# Designing a minibinder against archaeal Cas2

Target, the archaeal CRISPR-associated endoribonuclease Cas2: MIYWVIYDISANGTRSRVASACKNYGFKRIQKSAFLGNITKNKADMLAIQCRDMVKEEGDCVFIIPACEQCFRGKEIIGELDEMAGRKLDYLIVGEDGRQTASYGG

Starting minibinder: SSSSYSDKEKLAAAKRLMKRRGFKKSDLLGIFLFNDQVFALLRKDGYWYFWLFSDGKWAGLIKLKVDEYSDEEVVEAMREVFSQ

In silico complex, binder last:
């Protein structure tokens, strides 16, 4: 299955470890903080467990998103995002037929 | 019944939907067919747009801010993923 990994991590050490984990699971880097991969659900779940152990800082986040029509129901969000902050977002995740689901840049 | 669509029809439908959303043909960097899904990469206004189409309709969109990676590097990375 195709998965996206998108993250916003402030600490260089943590960010490097998350990037290394993505590469170890067979993801290809698309952008500084974004990876794409054709991997199994089991491997995506294992990556999510590793990210939960690595991503501890308030405001840091990791999105693990299956690229299918059910992608929002299957996504994993690692970390905490302040949804009320009203921040300008660096990315947007939009559901089926142009309905938008707010994405969190942080 | 989704298997009745040809690859050409799937690609044409995806292009029409992107055009309806205000994208031009010149914005399109790459388009990939994988497991009967269409993945399209476009660049517009400082963003990369990663469209996903399934069964001739929208399934999702990821929008990322352009950074130091080139369009060609992003296209190649996508091609590598879809050839696995």
């Amino acid at each position: 299955m195709i998965y996206w990994v998108i993250y916003d991590i402030s600490a260089n050490g943590t960010r490097s470890r998350v990037a290394s984990a993505c590469k170890n699971y067979g993801f290809k880097r698309i952008q500084k903080s974004a990876f794409l991969g054709n991997i199994t659900k089991n491997k995506a779940d294992m990556l999510a467990i590793q990210c939960r152990d690595m991503v501890k800082e308030e405001g840091d986040c990791v999105f693990i998103i299956p690229a299918c029509e059910q992608c929002f129901r299957g996504k994993e969000i690692i970390g905490e995002l302040d949804e009320m902050a009203g921040r300008k977002l660096d990315y947007l995740i939009v559901g089926e037929d142009g309905r938008q689901t707010a994405s969190y840049g942080g | 019944s989704s298997s009745s669509y040809s690859d050409k029809e799937k690609l044409a439908a995806a292009k029409r939907l992107m055009k309806r959303r205000g994208f031009k043909k010149s914005d399109l960097l790459g388009i990939f067919l994988f497991n009967d899904q269409v993945f399209a990469l476009l660049r517009k206004d400082g963003y990369w747009y990663f469209w996903l189409f399934s069964d001739g309709k929208w399934a999702g969109l990821i929008k990322l801010k352009v950074d130091e990676y080139s369009d060609e590097e992003v296209v190649e990375a996508m091609r590598e993923v879809f050839s696995q």

The site centers on the target's strands, with nonpolar I2, W4, I6, I30 and L36 beside polar K28, R29 and Q31. A target loop, D90 to G98, runs alongside the binder's fourth strand.

Every structure here, and every gain, loss or tie, is a computational estimate rather than a measurement. Each design mutates the current lead, the best binder so far, and mutated positions always belong to the binder.

## The binder's sheet and the target's W4

The first design changes F to Y at position 50, S to A at 54 and L to V at 61. The model suggests higher affinity, so this becomes the current lead. Y50 keeps the packing on target W4 and I30, while A54, like serine, only grazes target E69. V61 retains a backbone hydrogen bond with target V94 and adds packing there. Valine suits strands, which may help, but no mutation is tested alone.

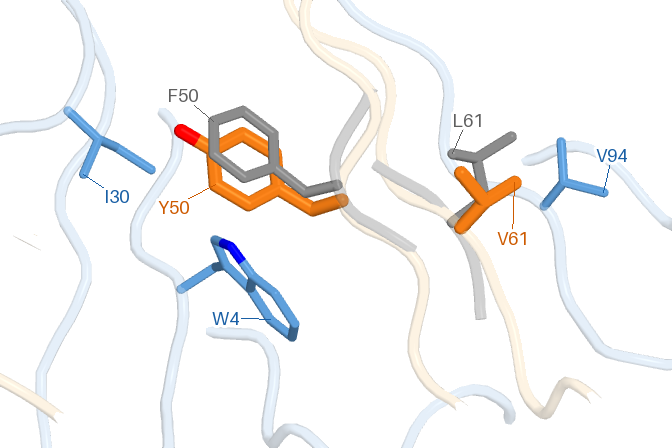
L to V at 61 and F to Y at 50 near target W4, I30 and V94, with old side chains gray, new ones orange and target residues blue. Only one of the repeated predictions is pictured each time, with dashes for its possible hydrogen bonds; a bond that most other predictions lack is treated as absent in the text.

Next come F to M at position 39, Y to G at 50 and W to I at 58. Predicted binding falls far below the current lead's, with no reliable pose. Three aromatic rings disappear: F39 covers target I2, W4 and A67, Y50 covers W4 and I30, and W58 covers G95 and E96. The replacements probably leave too much uncovered.

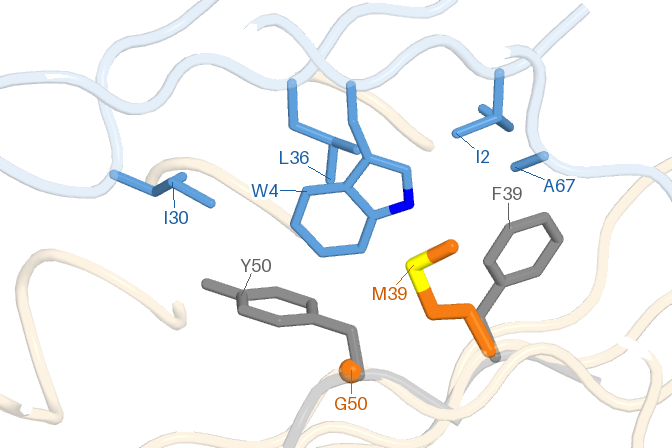
F to M at 39 and Y to G at 50, with target I2, W4, I30 and A67.

With Y to E at position 50, L to M at 52 and F to E at 82, the binder is expected to grip far worse. The model cannot place it with confidence. In the current lead, L52 rests on target A67, C68 and F72, and F82 on target I2. Burying glutamates against W4 and I2 is probably costly, since charges must shed water.

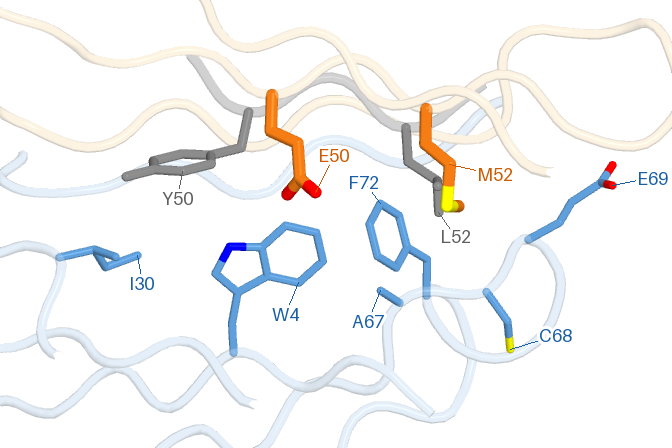
L to M at 52 and Y to E at 50, overlaid on the earlier pose, with target W4, I30, A67 and F72.

According to the prediction, F to H at position 34, Y to F at 50 and L to T at 52 make the binder worse at holding Cas2. H34 keeps target I2 but loses N38, and F50 packs as tyrosine does. The shorter T52 only brushes target A67 and gives up C68 and F72, a plausible source of the loss.

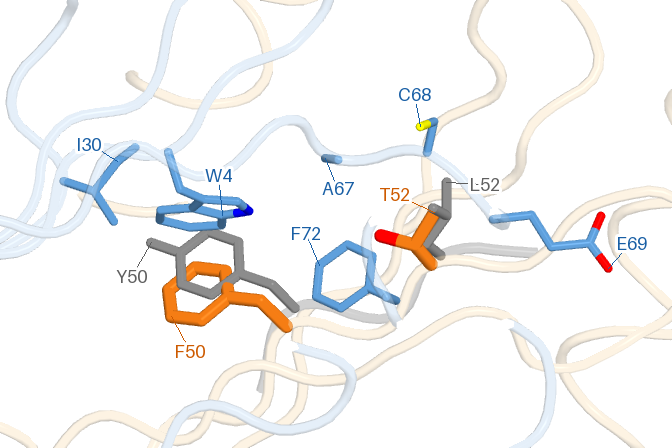
Y to F at 50 and L to T at 52, with target W4, I30, A67, C68 and F72.

Following L to E at position 52, K to R at 65 and E to M at 68, modelled binding drops sharply. E52 bonds to the backbone of target E69 but leaves A67 and F72. R65 keeps its backbone bonds but stops packing on target D90, while M68 gains packing on target K32. The binder shifts, losing nonpolar contacts with target I2, I6 and I30 that the new ones apparently cannot replace.

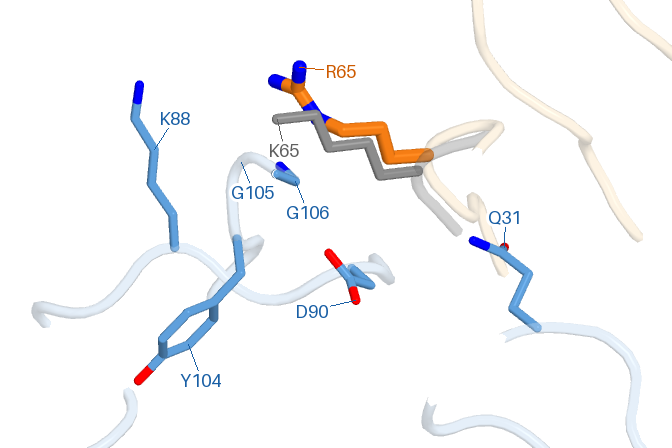
K to R at 65, with target Q31, K88 and D90.

Another design carries Y to L at position 50, L to H at 52 and V to P at 61. It is predicted to perform far worse than the current lead and finds no dependable pose. Proline lacks the amide hydrogen used in strand pairing, so it may disrupt the link to target V94. The other mutations remove a ring from target W4 and bring polarity to F72.

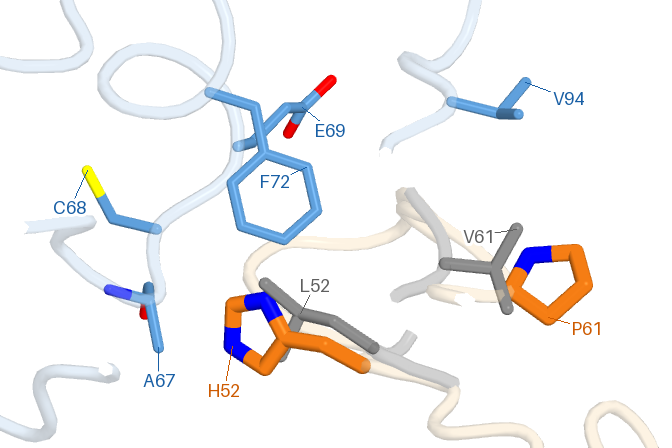
L to H at 52 and V to P at 61, overlaid on the earlier pose, with target A67, C68, F72 and V94.

## The fourth strand and its neighbors

The model suggests that L to Y at position 64 and E to I at 80 leave affinity far lower. No pose is trustworthy. Tyrosine may be too bulky where L64 meets target I6 and Q31, and isoleucine cannot form E80's salt bridge with target K28.

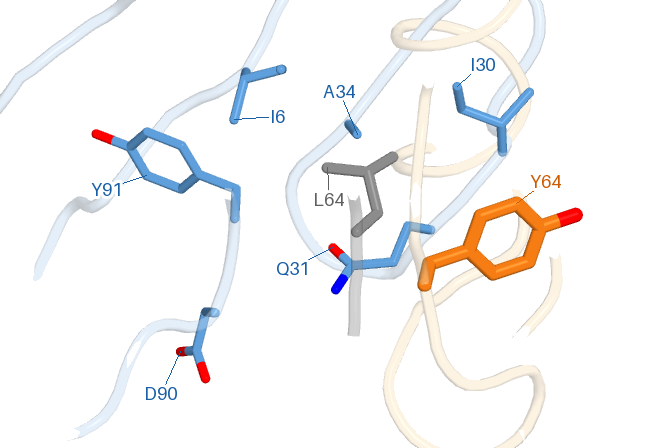
L to Y at 64, overlaid on the earlier pose, with target I6, Q31 and Y91.

For Y to R at position 69, A to Q at 77 and M to F at 78, the computed result is a large loss. The binder's placement is uncertain. Y69 normally lies on target R29, Q31 and K32, where arginine would meet like charges. The larger Q77 and F78 might also crowd target I30 and L36.

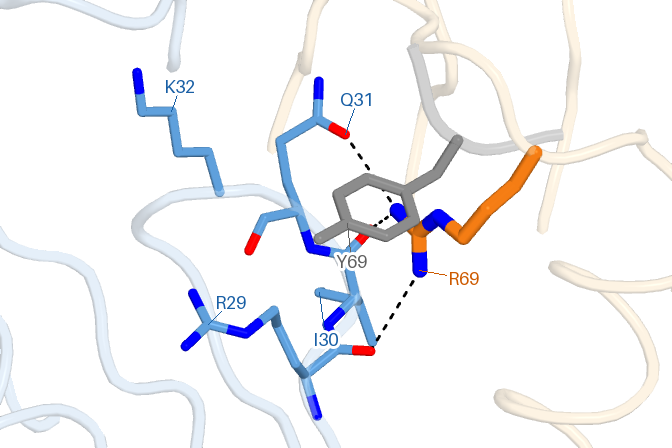
Y to R at 69, with target R29, I30, Q31 and K32.

With Y to W at position 47 and L to W at 64, the predicted grip is far weaker. W47 gains packing on target D90, and W64 adds Y91 to leucine's contacts with I6 and Q31. Binder K65 gains a salt bridge with D90 but loses its backbone bond to Q31. These mostly added contacts do not explain the outcome.

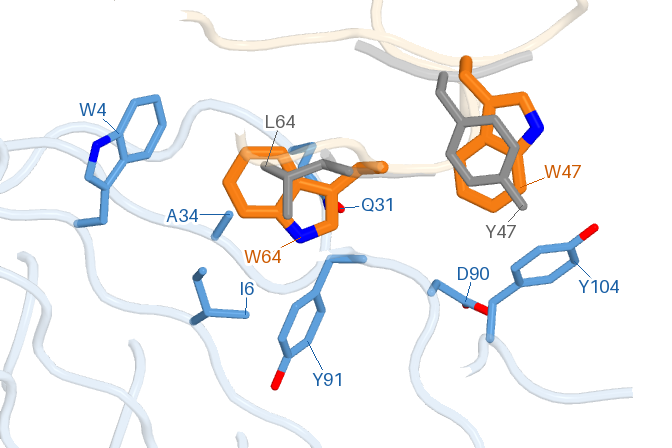
L to W at 64 and Y to W at 47, with target I6, Q31, D90 and Y91.

According to the prediction, F to I at position 39 and G to D at 60 make the binder much worse at holding its target. I39 only skims target I2, W4 and A67, where phenylalanine packs. D60 gains contact with target V94, but the pose moves and binder K65 loses its backbone bond to Q31. Lost ring coverage and a newly crowded position could both contribute.

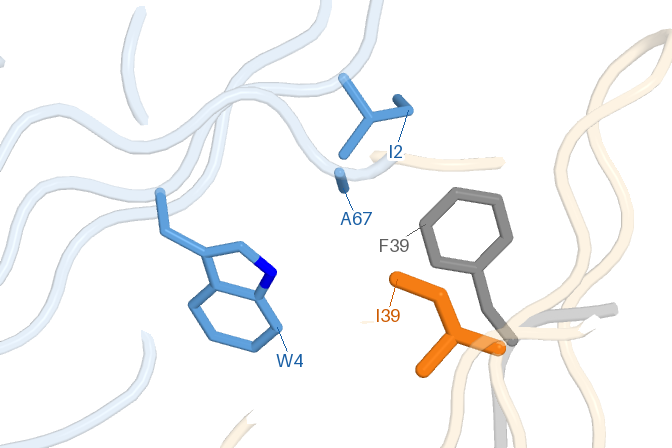
F to I at 39, with target I2, W4 and A67.

Following A to S at position 59 and Y to F at 69, predicted binding is essentially unaltered, and the current lead stays. S59 keeps a backbone bond with target E96 but leaves E69. F69 still packs on target R29, losing the hydrogen bond to it and the contacts with Q31 and K32. The pose shifts, and these lost contacts appear dispensable here.

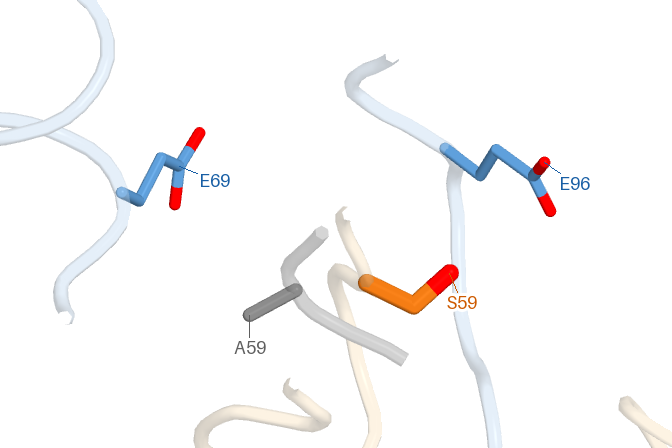
A to S at 59, with target E69 and E96.

A design with L to R at position 64 and F to M at 82 is predicted to perform worse than the current lead. R64 keeps target I6 and Q31 and adds a salt bridge with D90, while M82 still packs on target I2. The contacts offer little explanation, though a charge beside I6 may cost more than the bridge returns.

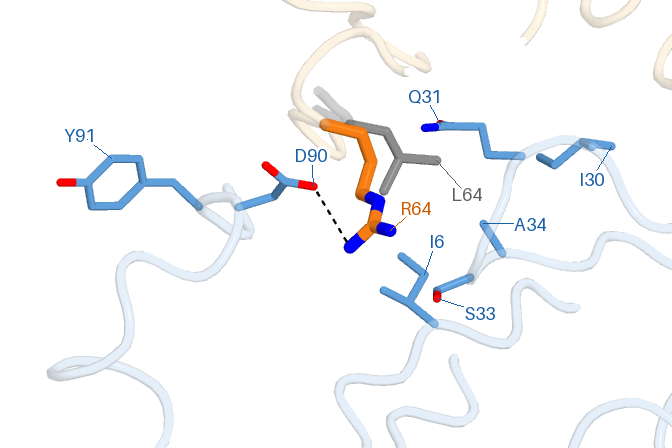
L to R at 64, with target I6, Q31 and D90.

## Around the target's Q31 and K28

The model suggests that W to R at position 48 and K to R at 65 raise affinity, and this design becomes the current lead. R48 hydrogen-bonds to target Q31, where tryptophan only packs. R65 keeps its backbone bond to Q31, loses the D90 contacts and no longer sits near positive target K88. A polar partner for Q31 and less repulsion may both help. Arginine at 65 also appears in an earlier losing design, so it guarantees nothing.

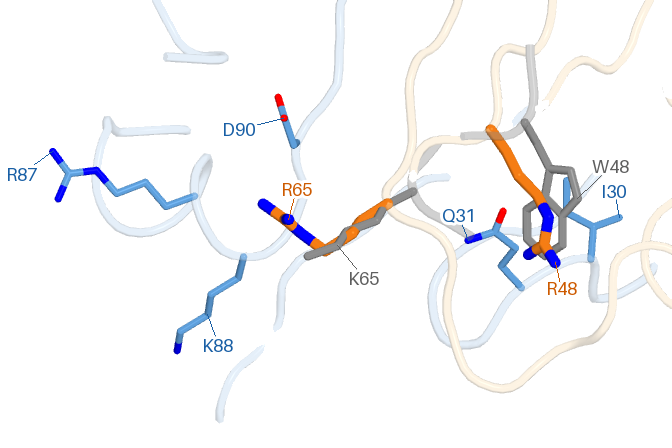
K to R at 65 and W to R at 48, with target Q31, K88 and D90.

For K to F at position 63 and R to T at 65, the computed result is a large loss against the new lead. F63 leaves target L92 for Q31, A34 and Y91, and T65 drops the backbone bond to Q31. Binder I62 loses target W4 and I6, suggesting that the rearrangement sacrifices central packing.

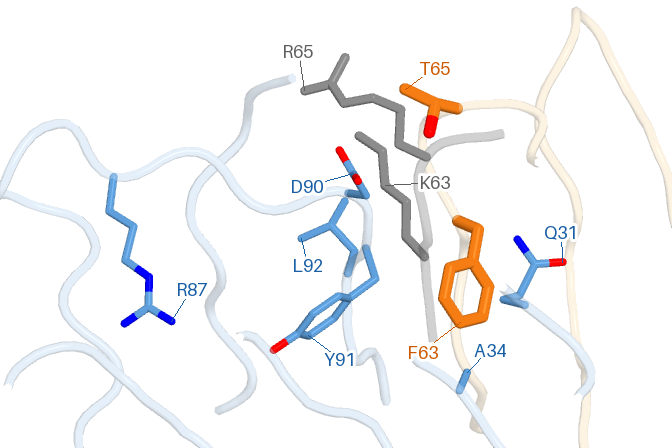
K to F at 63 and R to T at 65, with target Q31, A34, Y91 and L92.

With K to R at position 19, W to P at 58 and D to S at 67, the binder is expected to grip worse. Neither residue at 19 makes steady contact. P58 abandons target V94, G95 and E96, while S67 loses packing on target Q31 and a bond to the K32 backbone. Both edges of the interface seem to loosen.

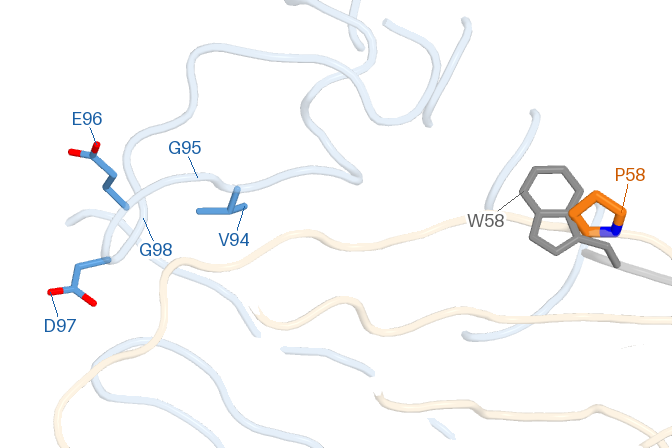
W to P at 58, with target V94, G95 and E96.

According to the prediction, R to N at position 21, R to I at 48 and K to Y at 63 make the binder far worse at holding Cas2. No credible pose emerges. R21 has no steady target contact to lose, but isoleucine cannot supply R48's bond to target Q31. Tyrosine may, like phenylalanine, fit poorly where K63 lies on target L92.

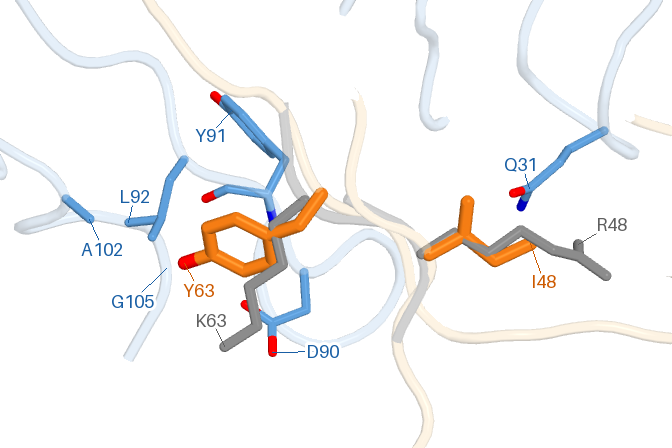
K to Y at 63 and R to I at 48, overlaid on the earlier pose, with target Q31, Y91 and L92.

Following R to A at position 65, D to E at 67 and Y to N at 69, modelled binding is reduced. A65 has backbone bonds to target Q31 and D90, and E67 adds packing on K32. N69 trades the ring's contacts with target R29, Q31 and K32 for a bond to the I30 backbone, and binder V74 and A77 lose I30. Since phenylalanine is tolerated at 69, the ring may be what matters.

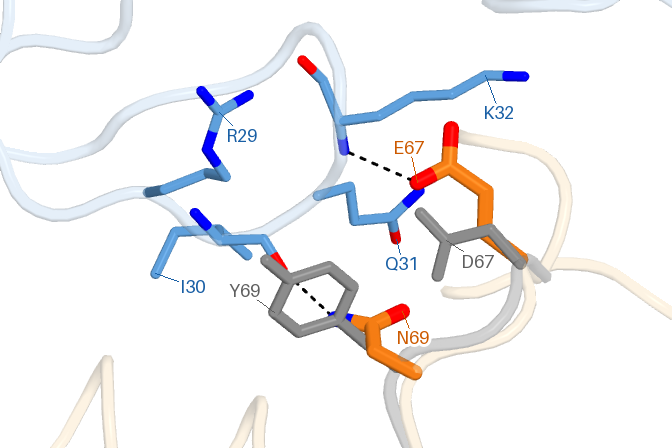
Y to N at 69 and D to E at 67, with target R29, I30, Q31 and K32.

A design with Y to R at position 47 and V to I at 81 is predicted to perform far worse than the current lead. Neither residue at 47 holds the target steadily. I81 keeps target K28 and L36 but loses G37, and binder A77 leaves I30. The extra carbon may push the helix away, though these small changes hardly explain so large a loss.

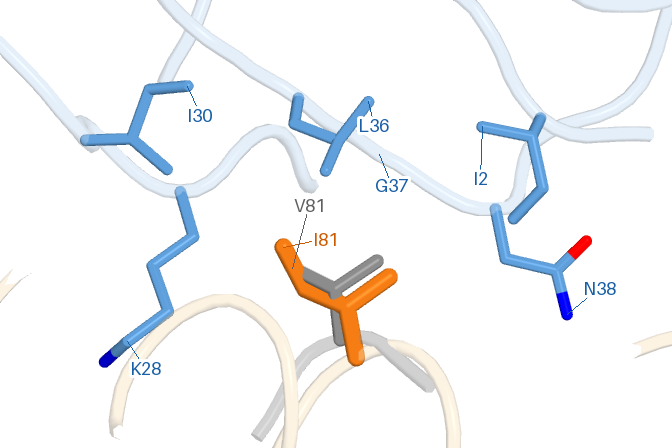
V to I at 81, with target K28, I30, L36 and G37.

The model suggests that L to Q at position 64, E to Y at 68 and E to M at 80 leave affinity far lower. Q64 loses target Y91, Y68 keeps K32, and M80 forfeits the salt bridge with K28. Binder A77 and F82 also lose packing, and R65 approaches target K88. A looser helix and a polar group beside target I6 are plausible causes.

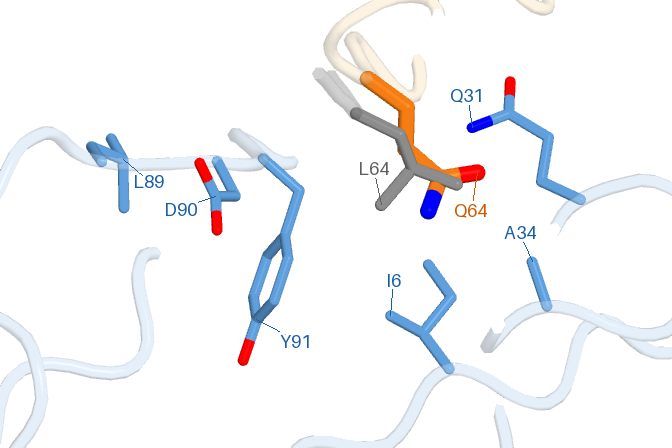
L to Q at 64, with target I6, Q31 and Y91.

## What Cas2 asks of a binder

The best design carries F to Y at position 50, S to A at 54, L to V at 61, W to R at 48 and K to R at 65. It is predicted to bind far better than the start, with a confidently modelled interface.

Its sequence: SSSSYSDKEKLAAAKRLMKRRGFKKSDLLGIFLFNDQVFALLRKDGYRYYWLFADGKWAGVIKLRVDEYSDEEVVEAMREVFSQ

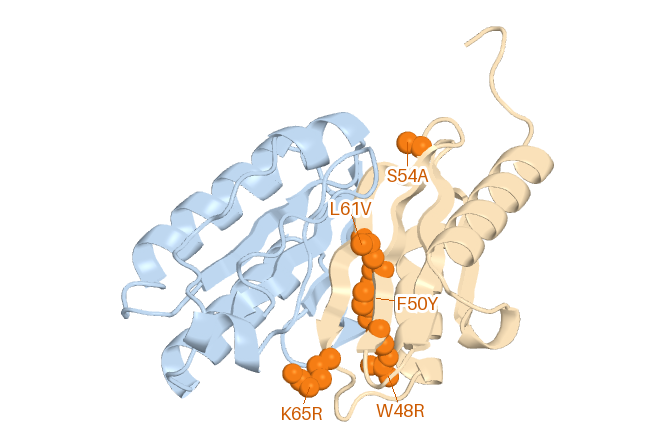
The final complex, with the target pale blue, the binder pale orange and side chains that differ from the start as orange spheres.

Because mutations come in groups, preferences at single positions remain inferences. The predictions favor a nonpolar center: binder rings at 39 and 50 over target I2, W4 and I30, L52 against target A67, C68 and F72, and I62 and L64 over target I6. Along the target's L92 to E96 stretch, they favor binder W58, V61 and K63. The binder's second helix does best with V81 and F82 near target L36 and I2.

At the polar rim, the predictions favor binder R48 and the R65 backbone bonding to target Q31, a ring at 69 over target R29, and E80 paired with target K28. They disfavor charges in the nonpolar center, proline in the fourth strand, smaller side chains at 39, 50 and 52, and aromatic bulk at 63 or 64. Added contacts often accompany weaker predicted binding, so judge each by what it displaces.